Scientist: The target is a helix-turn-helix transcriptional regulator from Bacilli.

Target sequence: MNKVLGYRKMLGITQQEMAQKLNIGIVAYRNKERGLNQFKEKEMIDILKIYTNKIPNLTLNDIFLDRNSHE

Starting nanobody, numbered sequentially along the chain: EVQLVESGGGLVKPGGSLRLSCAASGFTISDDPMAWFRQAPGKEREFVSAILDDDRTNYADSVKGRFTISRDNAKNSLYLQMNSLRAEDTAVYYCAANIPGYSGQYDLYWGQGTLVTVSS

All structures and binding outcomes here are computed, and none has been confirmed by experiment.

What is the expected affinity change for the binder's R56N mutant, in CDR2?

Colleague: A predicted decrease. R56 forms a salt bridge with target D62 and hydrogen-bonds to the backbone of target N57. The shorter, neutral asparagine does neither and only grazes target K3 as the binder shifts. The starting nanobody remains the working design.

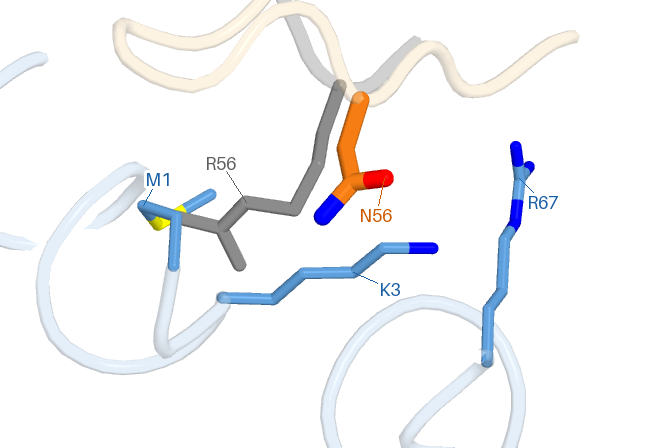
R56N near target M1, K3 and R67, with the old binder overlaid on the new pose, the old side chain gray, the new one orange and target residues blue. These views use one predicted model apiece and draw its polar contacts as dashes; some don't hold up in repeat predictions, and the text doesn't count them.

Scientist: Are N98L, Q105K and D107P together, in CDR3, likely to harm binding?

Colleague: Yes, likely severely. Beforehand, N98 and Q105 hydrogen-bond to the target backbone at K3 and E33, and D107 pairs with target K9. The mutant cannot be placed reliably, and no single replacement can be blamed.

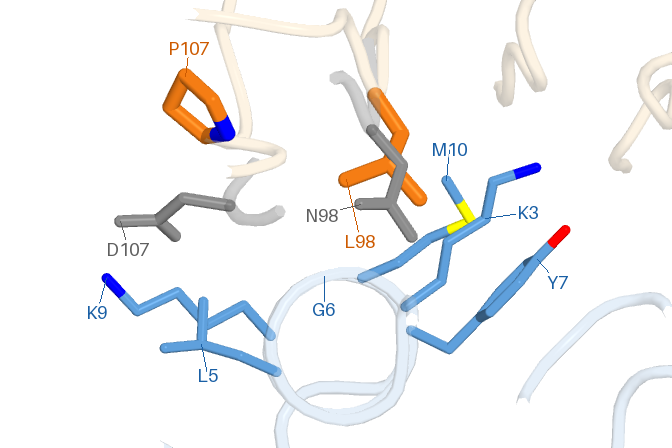
N98L and D107P with target K3, L5, G6 and K9.

Scientist: Can I order P100A with D107I without worrying about losing binding?

Colleague: No, predicted binding drops sharply, with no dependable pose. P100, also in CDR3, only brushes target N68, whereas D107 contacts target L5 and K9. Losing that salt bridge may matter, but so may losing proline's rigidity.

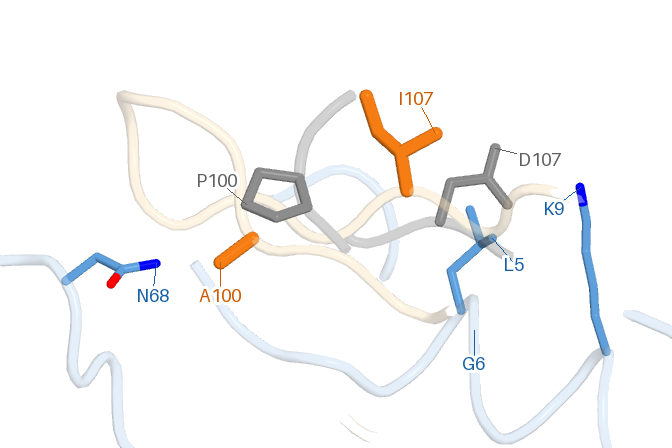
D107I and P100A overlaid on the earlier pose, with target L5, K9 and N68.

Scientist: How should affinity change with D107E alone?

Colleague: A large decrease is predicted. Glutamate keeps the charge, yet no convincing complex emerges. In this version of the loop, the extra length may fit poorly beside target L5 and K9.

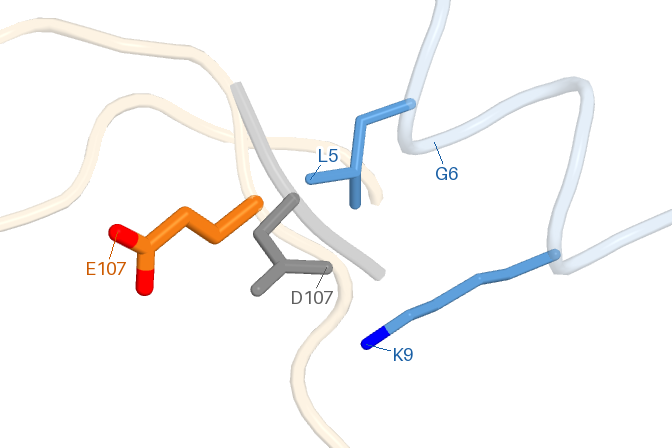
D107E with target L5, G6 and K9.

Scientist: Is P33A, in CDR1, likely to be harmful alongside R56K?

Colleague: Yes, likely very harmful, and the pose becomes uncertain. Alanine offers less surface than proline to target K3 and Y7, and lysine may not reproduce arginine's bonds to target N57 and D62. Either could be responsible.

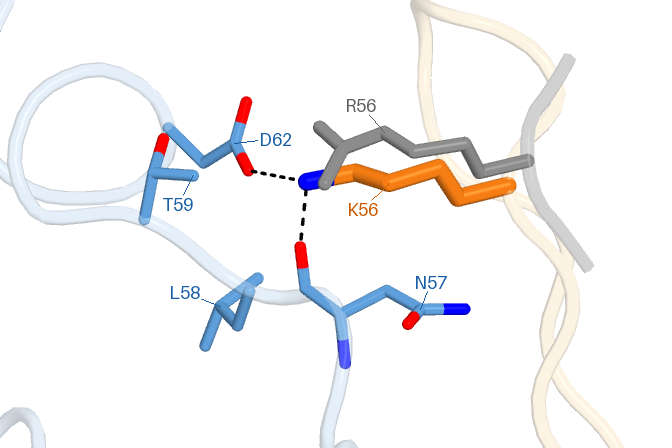
R56K with target N57, L58, T59 and D62.

Scientist: Is Y106D, in CDR3, safe to order?

Colleague: No, binding likely falls steeply. Y106 lies against target M1, N2 and K3. The mutant has no trustworthy pose, but a small, charged aspartate presumably cannot replace the ring's broad surface.

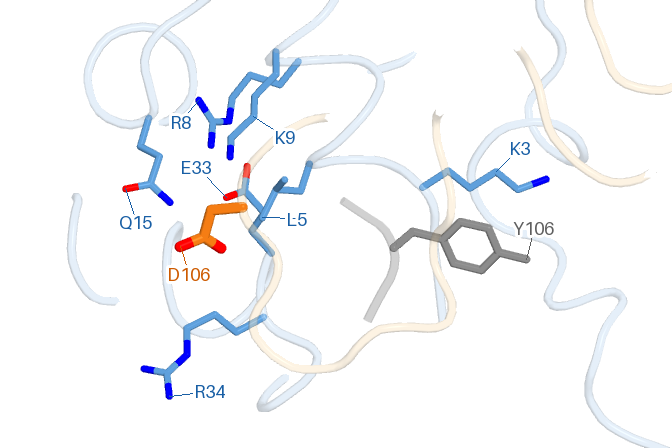
Y106D overlaid on the earlier pose, with target K3, L5, K9 and E33.

Scientist: What affinity change is expected from N98L by itself?

Colleague: A predicted increase, making this the working design. Leucine gives up the hydrogen bond to target K3's backbone, but still touches K3 and G6 and also reaches Y7 and M10. That largely nonpolar patch of target helix seems to suit it. So N98L alone does not explain the earlier triple mutant's decline.

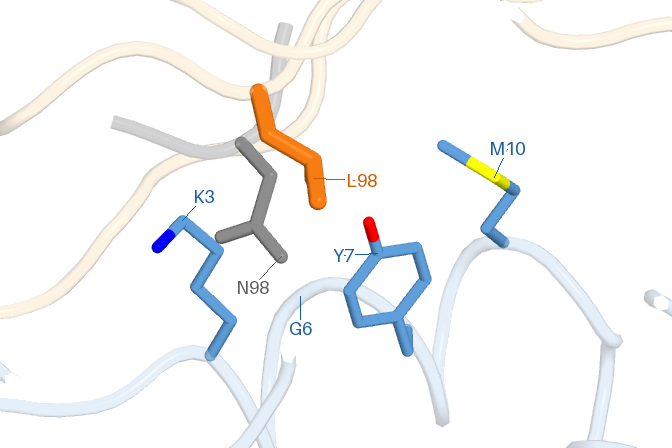
N98L with target K3, G6, Y7 and M10.

Scientist: Is adding P33V, N58L and Q105E likely to hurt?

Colleague: No, it likely helps, and all three are carried forward. Binder P33 now touches only target K3, and valine restores contact with Y7. In CDR2, binder N58 contacts target I55 and P56, hydrogen-bonding to the latter's backbone; leucine instead rests on target N57 and L58. Binder position 105 only skims the surface either way, while Y106 gains a hydrogen bond to target K3. Better nonpolar packing is plausible, but the contributions cannot be separated.

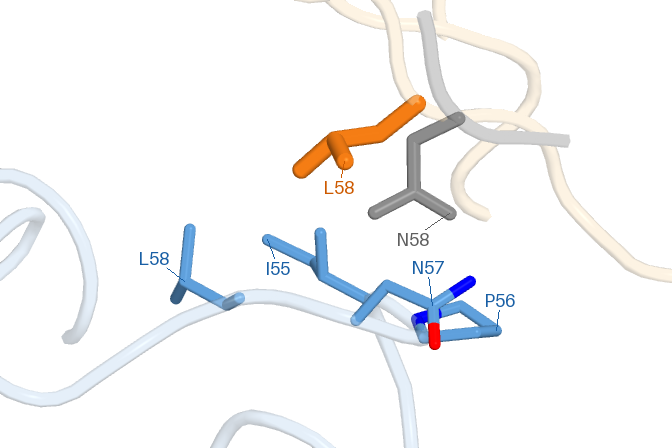
Binder N58L with target I55, P56, N57 and L58.

Scientist: Can I order P100E with D107R without risking binding?

Colleague: Yes, binding is predicted to improve, and both join the working design. Where proline hardly touches, E100 hydrogen-bonds to target N68, despite the like charge of target D66 nearby. D107 has no steady contact by now, nor does arginine, which may explain why this position now tolerates change. The new bond may help, though neither replacement is tested alone.

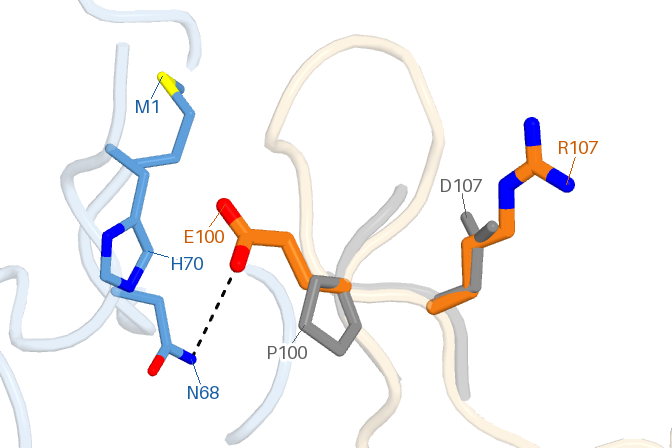
P100E and D107R with target M1, N68 and H70.

Scientist: What is the expected effect of G104Y, in CDR3?

Colleague: Lower predicted affinity. Tyrosine settles against target M1, which glycine scarcely reaches, but binder L98 trades target Y7 and M10 for K3. The added bulk may pull the loop away from more valuable packing.

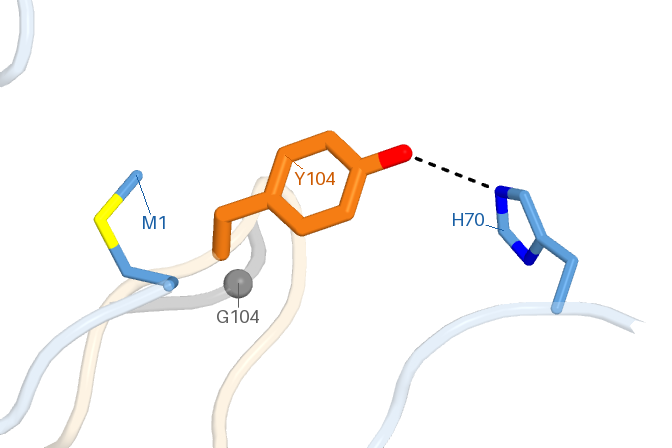
G104Y with target M1 and H70.

Scientist: Are L58N, E100P and Y106P likely to damage binding?

Colleague: Yes, a large loss is predicted. Binder position 58 swaps its packing for a hydrogen bond to target P56's backbone. Both E100 and Y106 lose their bonds to target N68, and P106 touches target M1 and G6 instead of N2 and K3. These losses may add up.

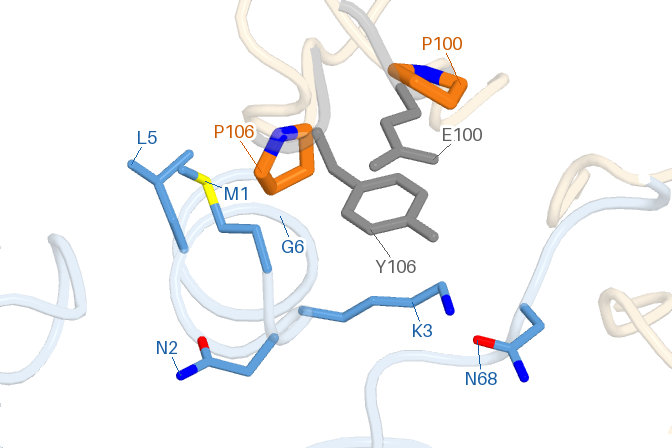
Y106P and E100P with target M1, N2, K3, G6 and N68.

Scientist: Could I order Y106W without losing binding?

Colleague: Yes, predicted binding holds steady. Tryptophan keeps contact with target K3 and exchanges N2 and N68 for packing and a backbone hydrogen bond at target M1. Another aromatic ring seems to serve, but without a gain, Y106 stays.

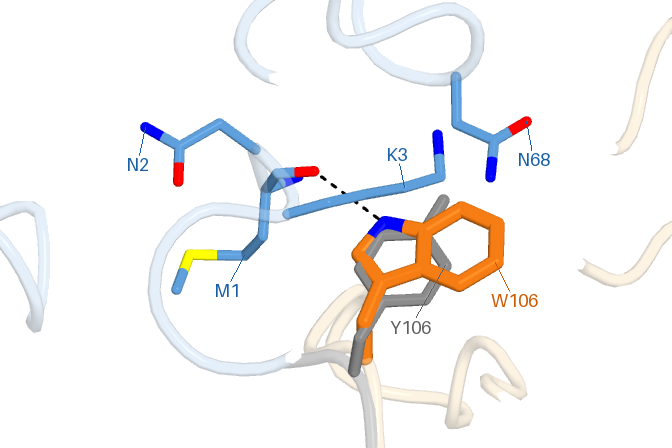
Y106W with target M1, N2, K3 and N68.

Scientist: What should E105F do to affinity?

Colleague: Nothing to speak of is predicted. Phenylalanine keeps glutamate's contact with target M1 and adds target R34, but the extra contact apparently counts for little. E105 stays.

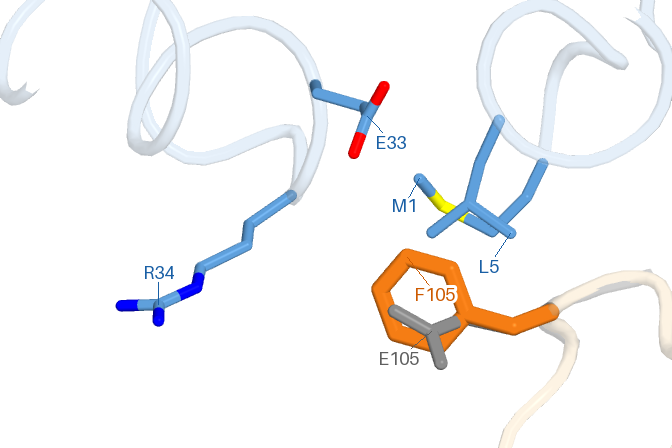
E105F with target M1, L5, E33 and R34.

Scientist: Is Y59P in CDR2, with L108I in CDR3, likely to be harmful?

Colleague: No, likely neutral, and neither is kept. Binder position 59 only grazes target P56 either way, and isoleucine covers target K9 and M10 as leucine does. Binder L58 gains target I55 while L98 loses target M10, perhaps an even trade.

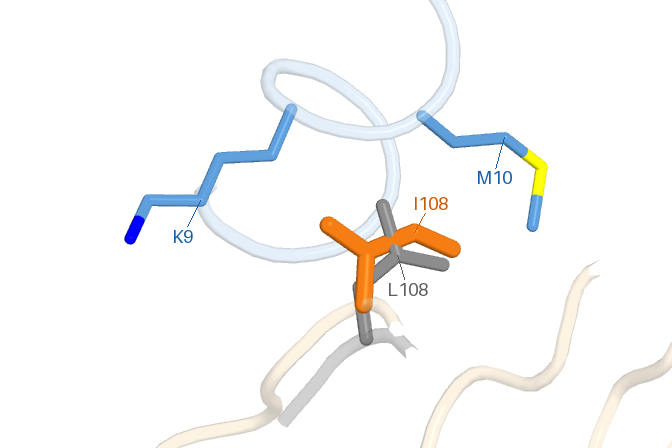
L108I with target K9 and M10.

Scientist: Can I safely order L98Q, G104F and L108M together?

Colleague: No, binding likely drops a long way. Glutamine hydrogen-bonds to target G6's backbone but loses Y7, and methionine keeps target M10 but loses K9. F104 gains target M1, while E100 loses its bond to target N68. A polar side chain on the nonpolar patch is one possible cause among several.

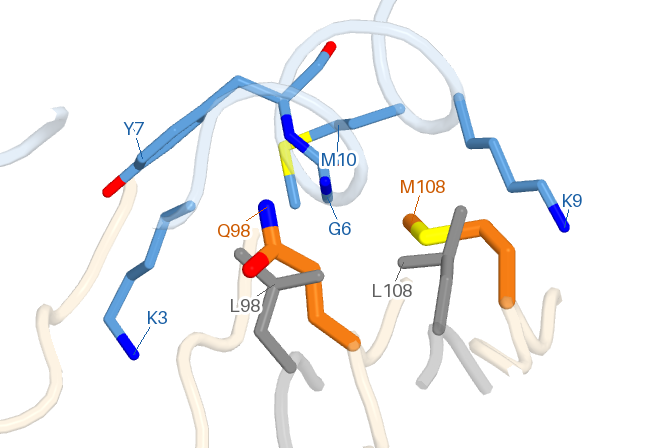
L98Q and L108M with target G6, Y7, K9 and M10.

Scientist: What change is expected for Y59A, Y106R and L108V?

Colleague: A decrease in predicted affinity. R106 hydrogen-bonds to target M1's backbone, but replaces aromatic packing with a positive charge near target K3, which may repel it. V108 keeps target K9 and M10 and adds G6, and A59 stays marginal. Binder D53 and D54 also lose their salt bridges to target R67, so the cost may be spread out.

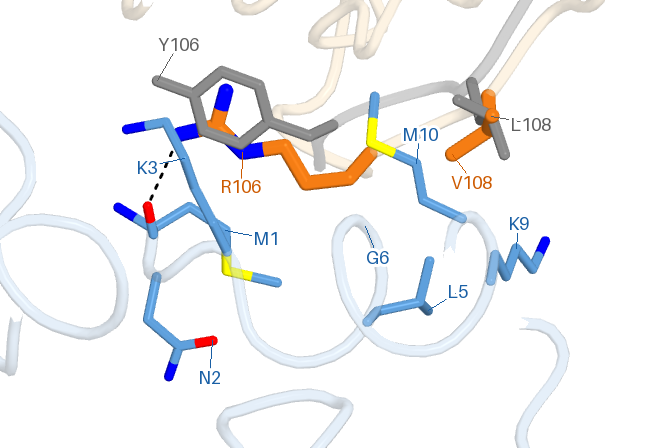
Y106R and L108V with target M1, K3, G6, K9 and M10.

Scientist: Is S103M, in CDR3, likely to weaken binding?

Colleague: No, it is likely neutral. Serine hardly reaches target M1, and methionine finds no lasting contact, so the working design keeps S103.

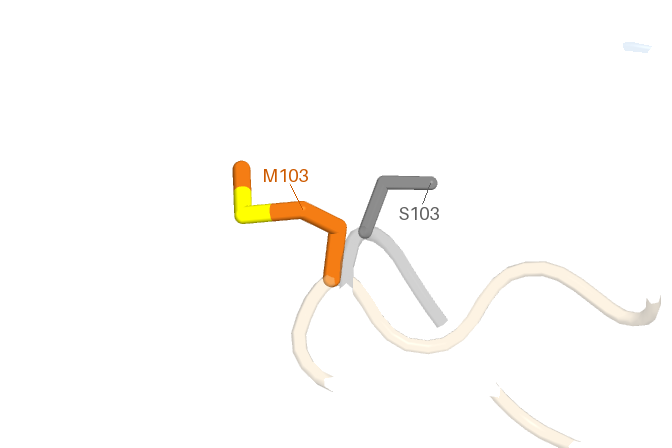
S103M, with no target residue close enough to be drawn.

Scientist: Can I order L98I without worrying?

Colleague: No, binding likely drops. Isoleucine touches the same target G6, Y7 and M10, so those contacts don't explain it. Branching nearer the backbone may nudge the binder, whose D54 loses its salt bridge to target R67.

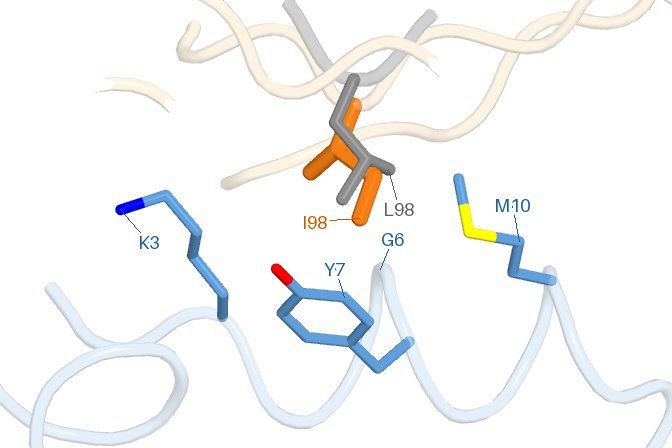
L98I with target K3, G6, Y7 and M10.

Scientist: Which design comes out best overall?

Colleague: The working design carrying P33V, N58L, N98L, P100E, Q105E and D107R. Its interface is confidently modelled, and it is predicted to bind far better than the starting nanobody.

Final sequence: EVQLVESGGGLVKPGGSLRLSCAASGFTISDDVMAWFRQAPGKEREFVSAILDDDRTLYADSVKGRFTISRDNAKNSLYLQMNSLRAEDTAVYYCAALIEGYSGEYRLYWGQGTLVTVSS

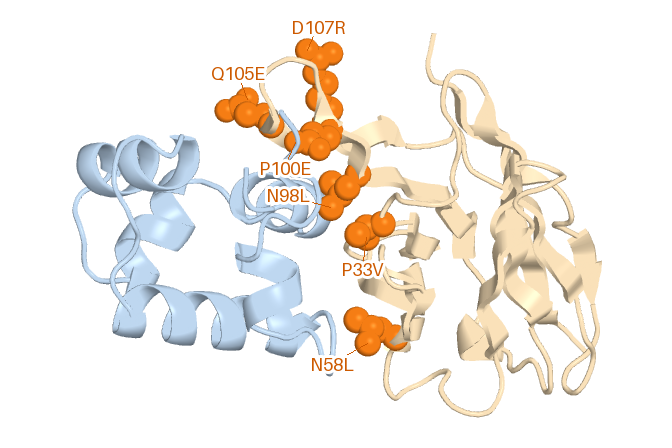
The final complex, with the target pale blue, the binder pale orange and side chains that differ from the start as orange spheres.

Scientist: What does this target want from a binder?

Colleague: The predictions favor nonpolar side chains against the target helix around G6, Y7 and M10. Leucine at binder position 98 is the clearest case, joined by V33, leucine or isoleucine at 108, and framework F37 and W110. Binder F47 and L58 cover a second patch, target K54 through L58.

Around these patches, they favor an aromatic ring at binder position 106 against target K3, acidic D53 and D54 facing target R67, and R56 facing target D62. Binder E100 and Y106 both hydrogen-bond to target N68.

They disfavor asparagine or isoleucine at binder position 98, a charge or proline at 106, bulk at 104, and giving up R56, though some of that evidence comes from combined replacements. Position 107 looks sensitive while it pairs with target K9, and enlarging 103 or 105 brings no predicted gain.